# Fitting an antibody Fv to a pentapeptide repeat protein

The chemical problem at this site was its mixed surface: acidic, basic and hydrophobic side chains lay close together, mostly in loops. A binder had to cover the greasy parts without burying charges that lacked a partner. The target was a pentapeptide repeat-containing protein from Cyanophyceae.

Target sequence: MSYSVLDLVRDYAAGRRDFQGIELPQADLRGIHLAGADLRSADFRGANLAGANLRGCDLSFADFTGANLSGADLRGCLLFGSDFRGALLEGALLDHADYDAYTHFPAGFDPKAHRLHNISAGVSQ

Starting Fv: VH: QVQLQESGAGLVKPSETLSLTCGVAGGAILAYNRSWIRQPPGKGLEWIGEILRFGYIFYNPSLKSRVTISVDTSKSQFSLKLSSVTAADTAVYYCARTIEDDPGTGPFAYWGQGTLVTVSS VL: DIQMTQSPSILSASVGDRVTITCRASQSIDDWLAWYQQKPGKAPTLVIYDATTLHSGVPSRFSGTESGTEFTLTISSLQPDDFATYYCQQYFSYPYTFGQGTKLEIK

Here is the predicted structure of the unmutated complex.
Amino acid sequence: MSYSVLDLVRDYAAGRRDFQGIELPQADLRGIHLAGADLRSADFRGANLAGANLRGCDLSFADFTGANLSGADLRGCLLFGSDFRGALLEGALLDHADYDAYTHFPAGFDPKAHRLHNISAGVSQ
Amino acid sequence: QVQLQESGAGLVKPSETLSLTCGVAGGAILAYNRSWIRQPPGKGLEWIGEILRFGYIFYNPSLKSRVTISVDTSKSQFSLKLSSVTAADTAVYYCARTIEDDPGTGPFAYWGQGTLVTVSS
Amino acid sequence: DIQMTQSPSILSASVGDRVTITCRASQSIDDWLAWYQQKPGKAPTLVIYDATTLHSGVPSRFSGTESGTEFTLTISSLQPDDFATYYCQQYFSYPYTFGQGTKLEIK
């Protein structure tokens, strides 16, 4: 059976932090608490993550295309190669998150204005 | 309180590999960014490389061909290897950790005491 | 690479003096700048981060300013414990780079 939002909430509360590659497209994840989780390569296309606590997560290579991240806490995240095209980021906190040359942001989003750290200098991608 | 302790051989022969270990507290070693930084005697500081939270590793391009940083989570140790050393690699070597307030990019709030490594023929 | 240029290289001063050390970045680094103090034979210690924020436990006589790519560290009334070498460091982008240092000496 597919991995559900309820499975995610249960497993996180039980102390699990490795959630690489989970598939939750279009899921209702409003206000979910996943701080410090490894969410590399997760599929969150079109998901509703408004107000989610994702502080300090590894979101590298995750797909957030079309997702709602309004008011989400993304501070200190790793965003290498993640895709935010078409995502809503109004009110999101992004301070000290790390991105690279392969991270895709919504049209008109300026990562420098949101205090994101570009780690591409001195790194081969 | 965060404690960092560098250890390793203080004398290394030219062309050999310098190898250092930094012992850190607990099993949270990959929860913070950690760096190796060196200082030749009487000179300034040079950043060698950093292991990020979750284990991503980045090197100073000036040293990239000769440096390896690694972590052993079971021993709470983070290590530096620098190959093909010369007298120019003689320095005090420090391990350091970023400030606690934000797990992301930040300044180095915690430093080890440093260990002198001398490269001599 | 982002070059960090400190001035002066050596600063002679007396206890009670107000001193200012300057650090200039070769490009914009926002406020991602730290100041460290280092005494002989010791590791650096963090004084200021994010250009102006005093690290916990650092005396209030230390302050930092930012104007464009120019950053300053000021000690308002120099104490005997403040004679040391000071380094700025940017953490805006890799490789992280340090200024060459300013040695603050007794006059």

All structures and binding changes here are computational predictions, not observations. Antibody residues are marked HC (heavy chain) or LC (light chain), and unmarked residues belong to the target. Numbering is sequential along each chain. Each variant was made from and compared with the parent sequence, meaning the best design up to that point.

## HC CDR2 and LC CDR3

The first variant combined HC R53->Q with LC F92->Q, and its predicted binding was far weaker than that of the parent sequence. HC R53 had formed a salt bridge with D98, rested against L78 and hydrogen-bonded to the G76 and C77 backbone. Glutamine offered only backbone bonds, to G56 and G76. LC position 92 kept its backbone bond to H117, so losing the arginine was the likelier cause.

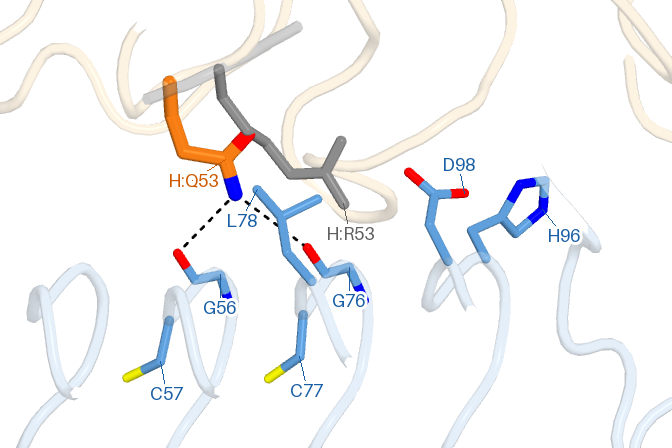
HC R53->Q near G76, L78 and D98, with the old side chain gray, the new one orange and target residues blue. Each close-up shows one of several predicted models, with close polar atoms joined by dashes; the text goes by what most predictions agree on, which may be fewer bonds.

All told, the variant with HC F54->G, HC F58->V and LC F92->M was predicted to bind far more weakly. HC F54 had covered A37, D38, C57, D58 and L78, while HC F58 lay against I119 and V123. No reliable pose emerged, but removing so much aromatic surface plausibly cost packing.

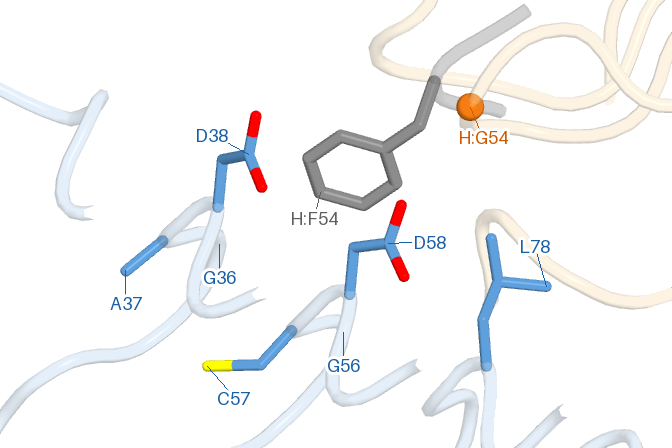
HC F54->G beside A37, D38, C57, D58 and L78.

## HC CDR3 and the charged patch

The modelled complex with HC D102->E and HC G106->K was tighter than with the parent sequence. HC D102 had leaned on H96, whereas the longer glutamate reached R55 for a salt bridge. HC G106 had lacked a stable contact, but lysine paired with D98 and packed against H117, although LC Y96 lost its H117 contact. The new charge pairs probably helped, and both mutations were carried forward.

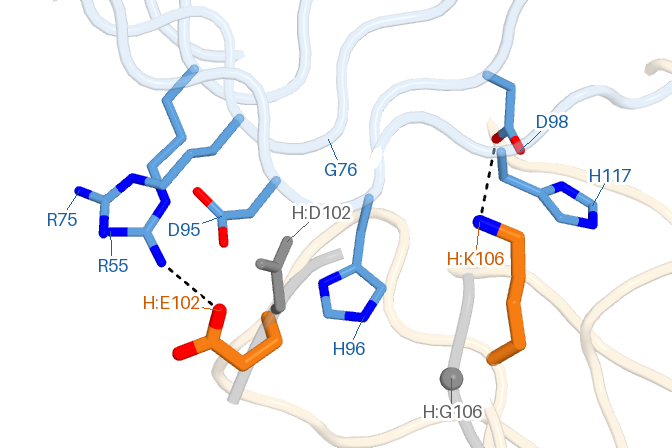
HC D102->E and HC G106->K with R55, H96, D98 and H117.

## Aromatic contacts on both chains

The variant pairing HC L52->M with LC W32->S was predicted to bind less favorably than the parent sequence. Methionine kept F80 and added L78. Serine, however, traded the indole's packing across H96, R115, L116 and H117 for a hydrogen bond to H117, and HC F58 slipped off I119. A small polar group apparently could not replace the broad ring.

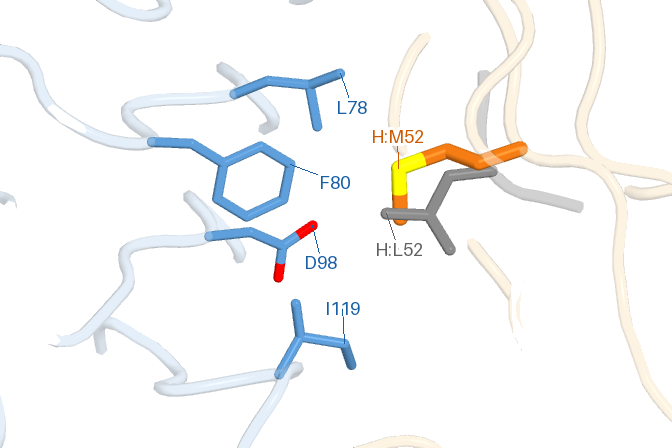
HC L52->M near L78 and F80.

Next came HC F54->H with HC Y56->Q, whose computed binding was far weaker. HC Y56 had hydrogen-bonded to D58 while lying over D58, L78 and F80, adjoining the HC F54 patch. The variant could not be placed confidently, though the more polar replacements may have suited that hydrophobic surface poorly.

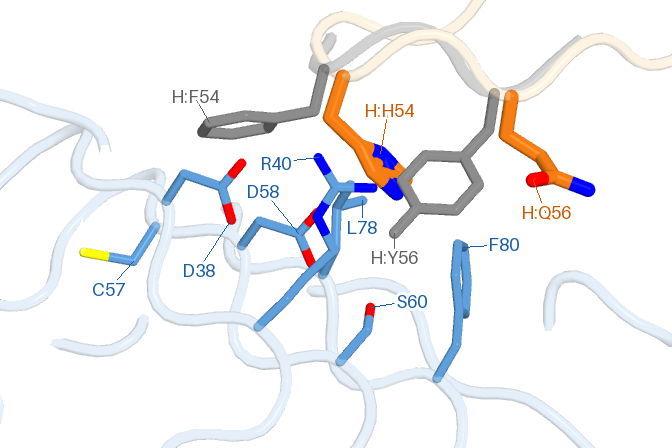
HC F54->H and HC Y56->Q, laid onto the parent pose, near D58, L78 and F80.

## Where HC CDR2 meets HC CDR3

Taken together, HC R53->V, HC D101->E and HC E102->M weakened predicted binding. Valine merely grazed L78, giving up the D98 salt bridge and backbone bonds. HC E101 made no lasting contact, and methionine replaced the R55 salt bridge with packing against R55 and G76. New contacts from HC P103 to L78 and HC G104 to G76 seemingly fell short of compensating.

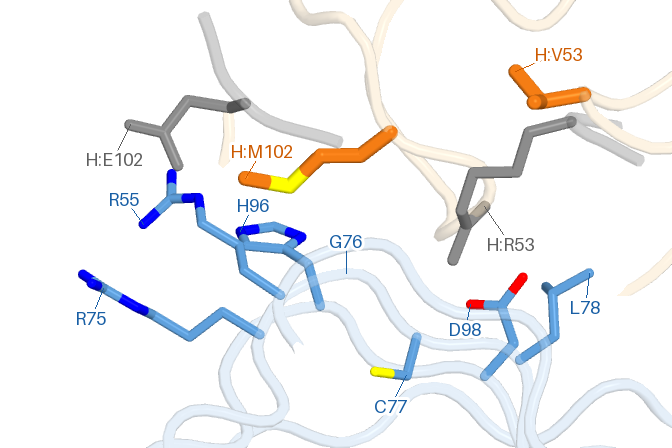
HC R53->V and HC E102->M with R55, G76, L78 and D98.

The complex carrying HC R53->E, HC D101->L and LC D50->Q was predicted to be far looser, and had no dependable pose. Glutamate would put a negative charge near D98. LC D50 had also paired with R115 and hydrogen-bonded to H96, so charge matching may have suffered on both chains.

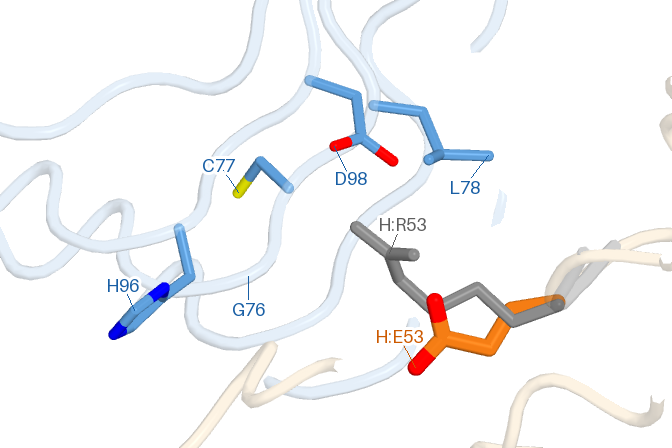
HC R53->E near G76, C77 and D98.

With HC R34->N, HC T105->P and LC F92->D, the Fv was computed to bind about as favorably as the parent sequence. HC position 34 made no stable contact either way, and proline packed against H96, which threonine had only brushed. LC D92 kept the backbone bond to H117 and added a salt bridge to K112. The contacts did not explain the lack of gain, and the mutations were not kept.

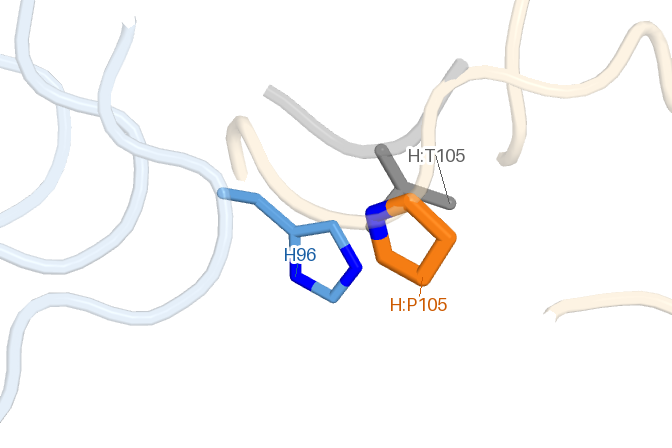
HC T105->P beside H96.

## The surfaces around L78 and I119

For HC R53->S with HC F58->H, predicted binding was far weaker than that of the parent sequence. No pose was trustworthy enough to read. Serine was presumably too short to reach D98, and histidine may have disturbed the packing of HC F58 against I119 and Q125.

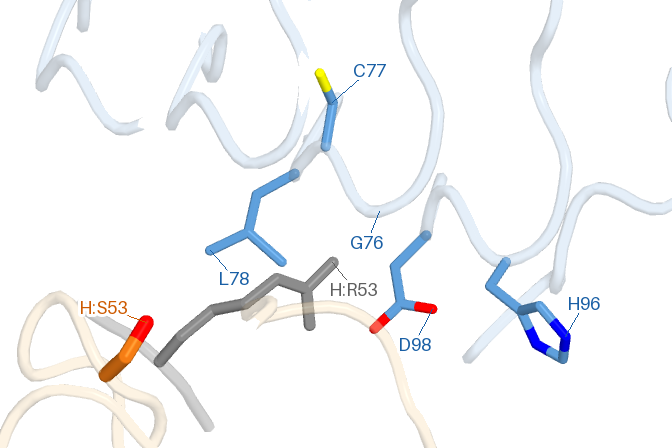
HC R53->S near G76, L78 and D98.

Overall, the HC F54->Y and HC P103->S variant was expected to bind far more weakly. Its geometry remained uncertain. The added hydroxyl may not have fitted where the ring met D38 and D58, but replacing the proline, which had rested on G56, could also have loosened the loop.

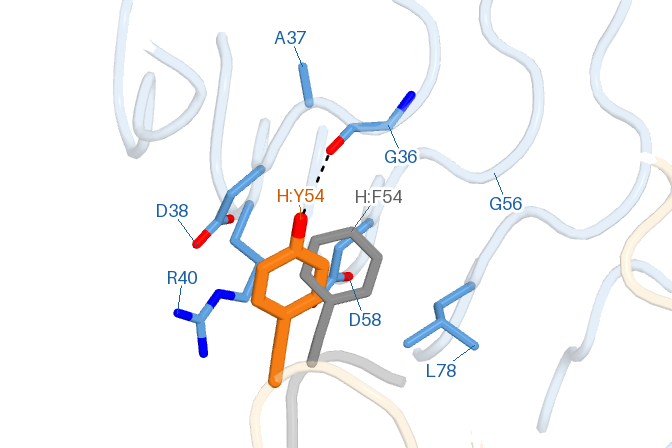
HC F54->Y among A37, D38, D58 and L78.

With HC R53->F and LC Y94->V, the modelled complex was far less tight and gave no convincing pose. A phenyl ring cannot supply arginine's charge or side-chain hydrogen bonds, and valine probably covered less of I119 and V123 than LC Y94 had.

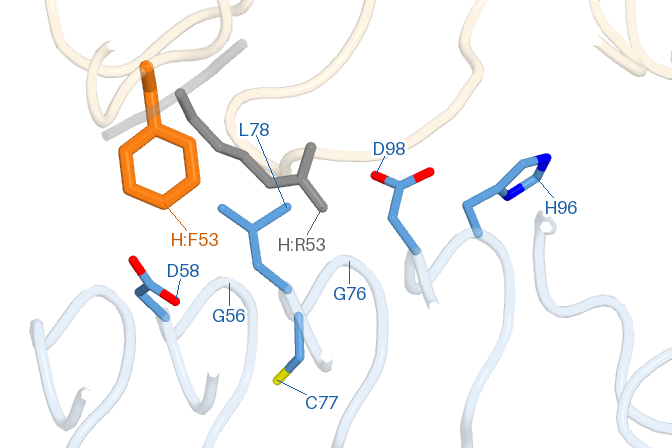
HC R53->F, laid onto the parent pose, near G76, L78 and D98.

## Around H96 and G76

For HC I99->T with HC T105->A, predicted binding was more favorable than that of the parent sequence. HC position 99 had no persistent target contact before or after, and alanine, like threonine, only skimmed H96. Next door, HC K106 gained a hydrogen bond to the H96 backbone, suggesting an indirect effect on loop shape. Both mutations were carried forward.

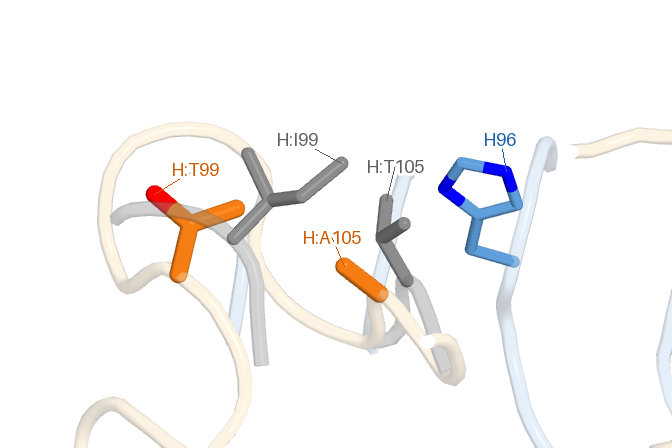
HC T105->A and HC I99->T with H96.

The following variant paired HC P103->L with LC W32->Y, and its computed binding was far weaker. Leucine kept R55 but lost G56. Tyrosine packed against H96 and H117 and bonded to the R115 backbone, but no longer covered L116. HC R53, although unchanged, lost its D98 salt bridge and C77 bond, so the disturbance may have spread.

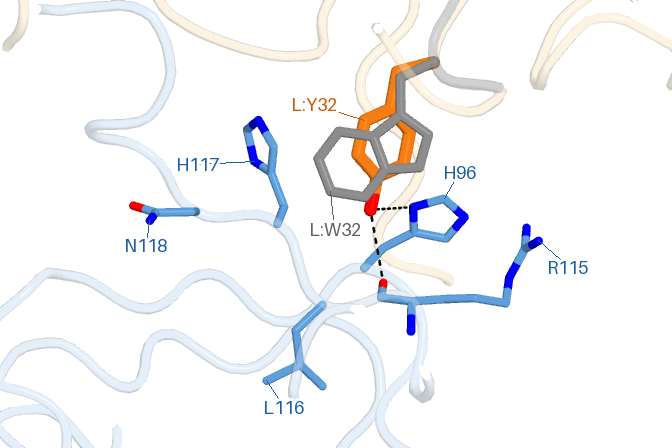
LC W32->Y with H96, R115, L116 and H117.

All told, HC F54->W with HC G104->N was predicted to bind far more weakly. Tryptophan lost A37 and D38, while asparagine gained hydrogen bonds to D98 and the H96 backbone. HC R53 shifted its backbone bonding from G76 and C77 to G56 and left L78. The added bulk may have displaced it.

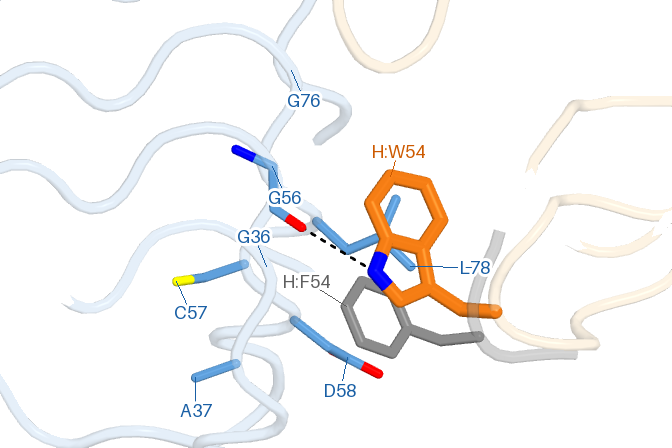
HC F54->W near A37, G56, D58 and L78.

## The interface rim and center

The complex with HC N33->D, HC E100->D and LC F92->D was predicted to be tighter than with the parent sequence. Direct contacts did not explain this: HC D33 sat near the like-charged D98, HC D100 made no stable contact, and LC D92 only brushed H117 and N118.

Elsewhere, HC E102 and HC A105 gained packing against H96, and HC P103 exchanged G56 for R75. HC K106 lost its H96 bond, and LC W32 lost L116. HC CDR3 may have settled more favorably overall. All three mutations were carried forward.

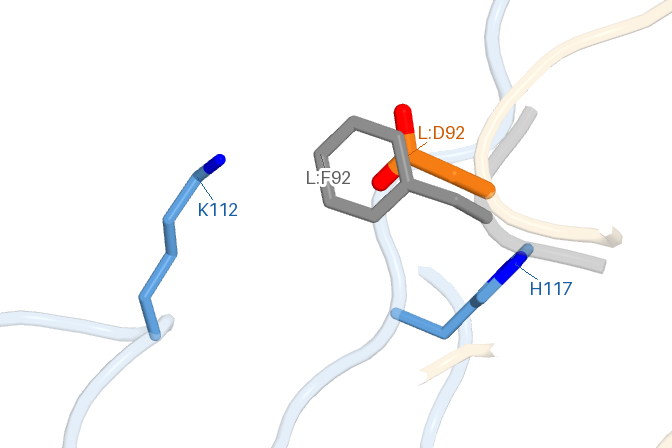
LC F92->D near K112 and H117.

The HC F54->L and HC A105->L variant was computed to bind far less favorably. HC L54 retained only D58 and L78 from the ring's broad patch, and HC L105 simply touched H96 as alanine had. HC Y56 also lost its bond to S60. Reduced coverage at HC position 54 was a plausible cause.

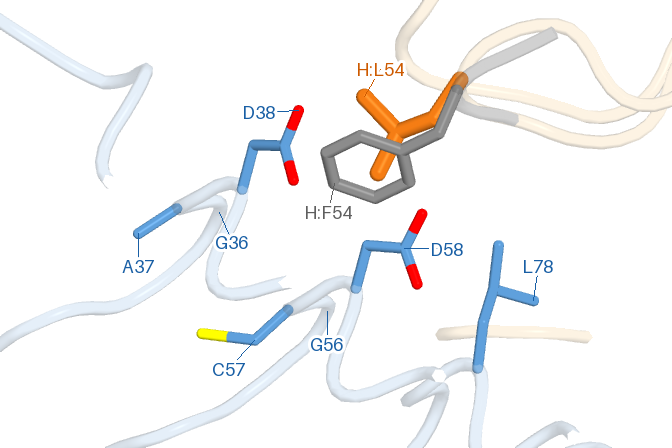
HC F54->L with A37, D38, G56, D58 and L78.

For HC R53->K with HC G104->Y, predicted binding was far weaker than that of the parent sequence. Lysine kept the G76 bond and L78 packing but, despite its charge, missed D98. Tyrosine packed against R55 and G76, while HC F54 lost G56. The missing salt bridge, crowding by tyrosine, or both could have been responsible.

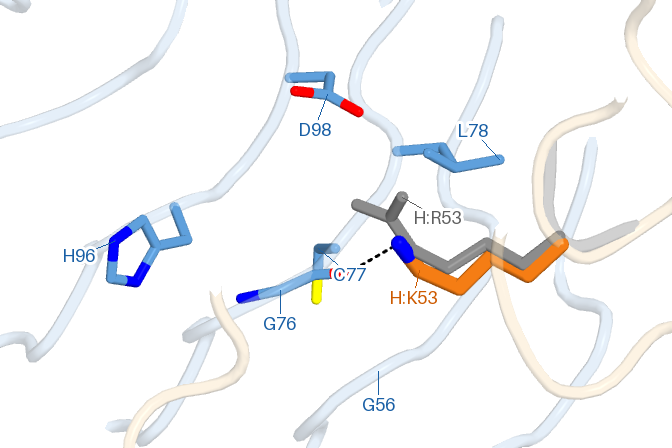
HC R53->K near G76, L78 and D98.

## The whole interface

The best design carried HC N33->D, HC I99->T, HC E100->D, HC D102->E, HC T105->A, HC G106->K and LC F92->D. Its predicted binding was far stronger than that of the starting Fv, and its interface was modelled with confidence.

Final sequence: VH: QVQLQESGAGLVKPSETLSLTCGVAGGAILAYDRSWIRQPPGKGLEWIGEILRFGYIFYNPSLKSRVTISVDTSKSQFSLKLSSVTAADTAVYYCARTTDDEPGAKPFAYWGQGTLVTVSS VL: DIQMTQSPSILSASVGDRVTITCRASQSIDDWLAWYQQKPGKAPTLVIYDATTLHSGVPSRFSGTESGTEFTLTISSLQPDDFATYYCQQYDSYPYTFGQGTKLEIK

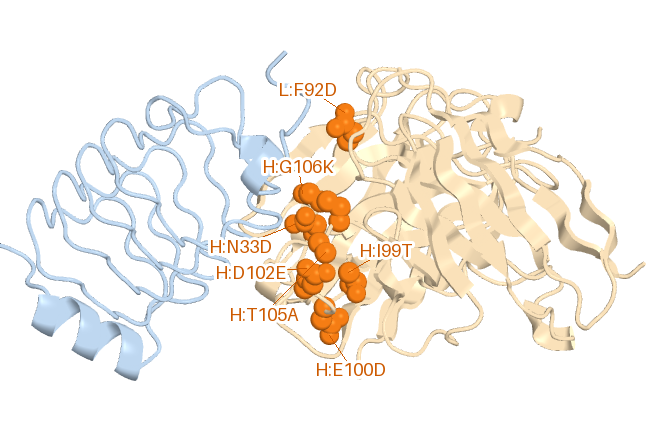
The final complex, with the target pale blue, the binder pale orange and side chains that differ from the start as orange spheres.

The predictions favored an intact HC CDR2: arginine at HC 53 to link G76, L78 and D98, phenylalanine at HC 54 to cover the neighboring patch, and HC Y56 and HC F58 over F80 and I119. They also favored the broad LC W32 ring against H117, with LC D31 and LC D50 pairing with R115.

In HC CDR3, they favored lysine at HC 106 facing D98, glutamate at HC 102 and alanine at HC 105 beside H96, with HC P103 and HC G104 retained. Because mutations always came in groups, these individual preferences remain inferences.

The changes to avoid, on these predictions, were replacing HC R53 or HC F54 even conservatively, shrinking LC W32, and adding bulk at HC G104. New contacts elsewhere did not rescue variants that made those changes.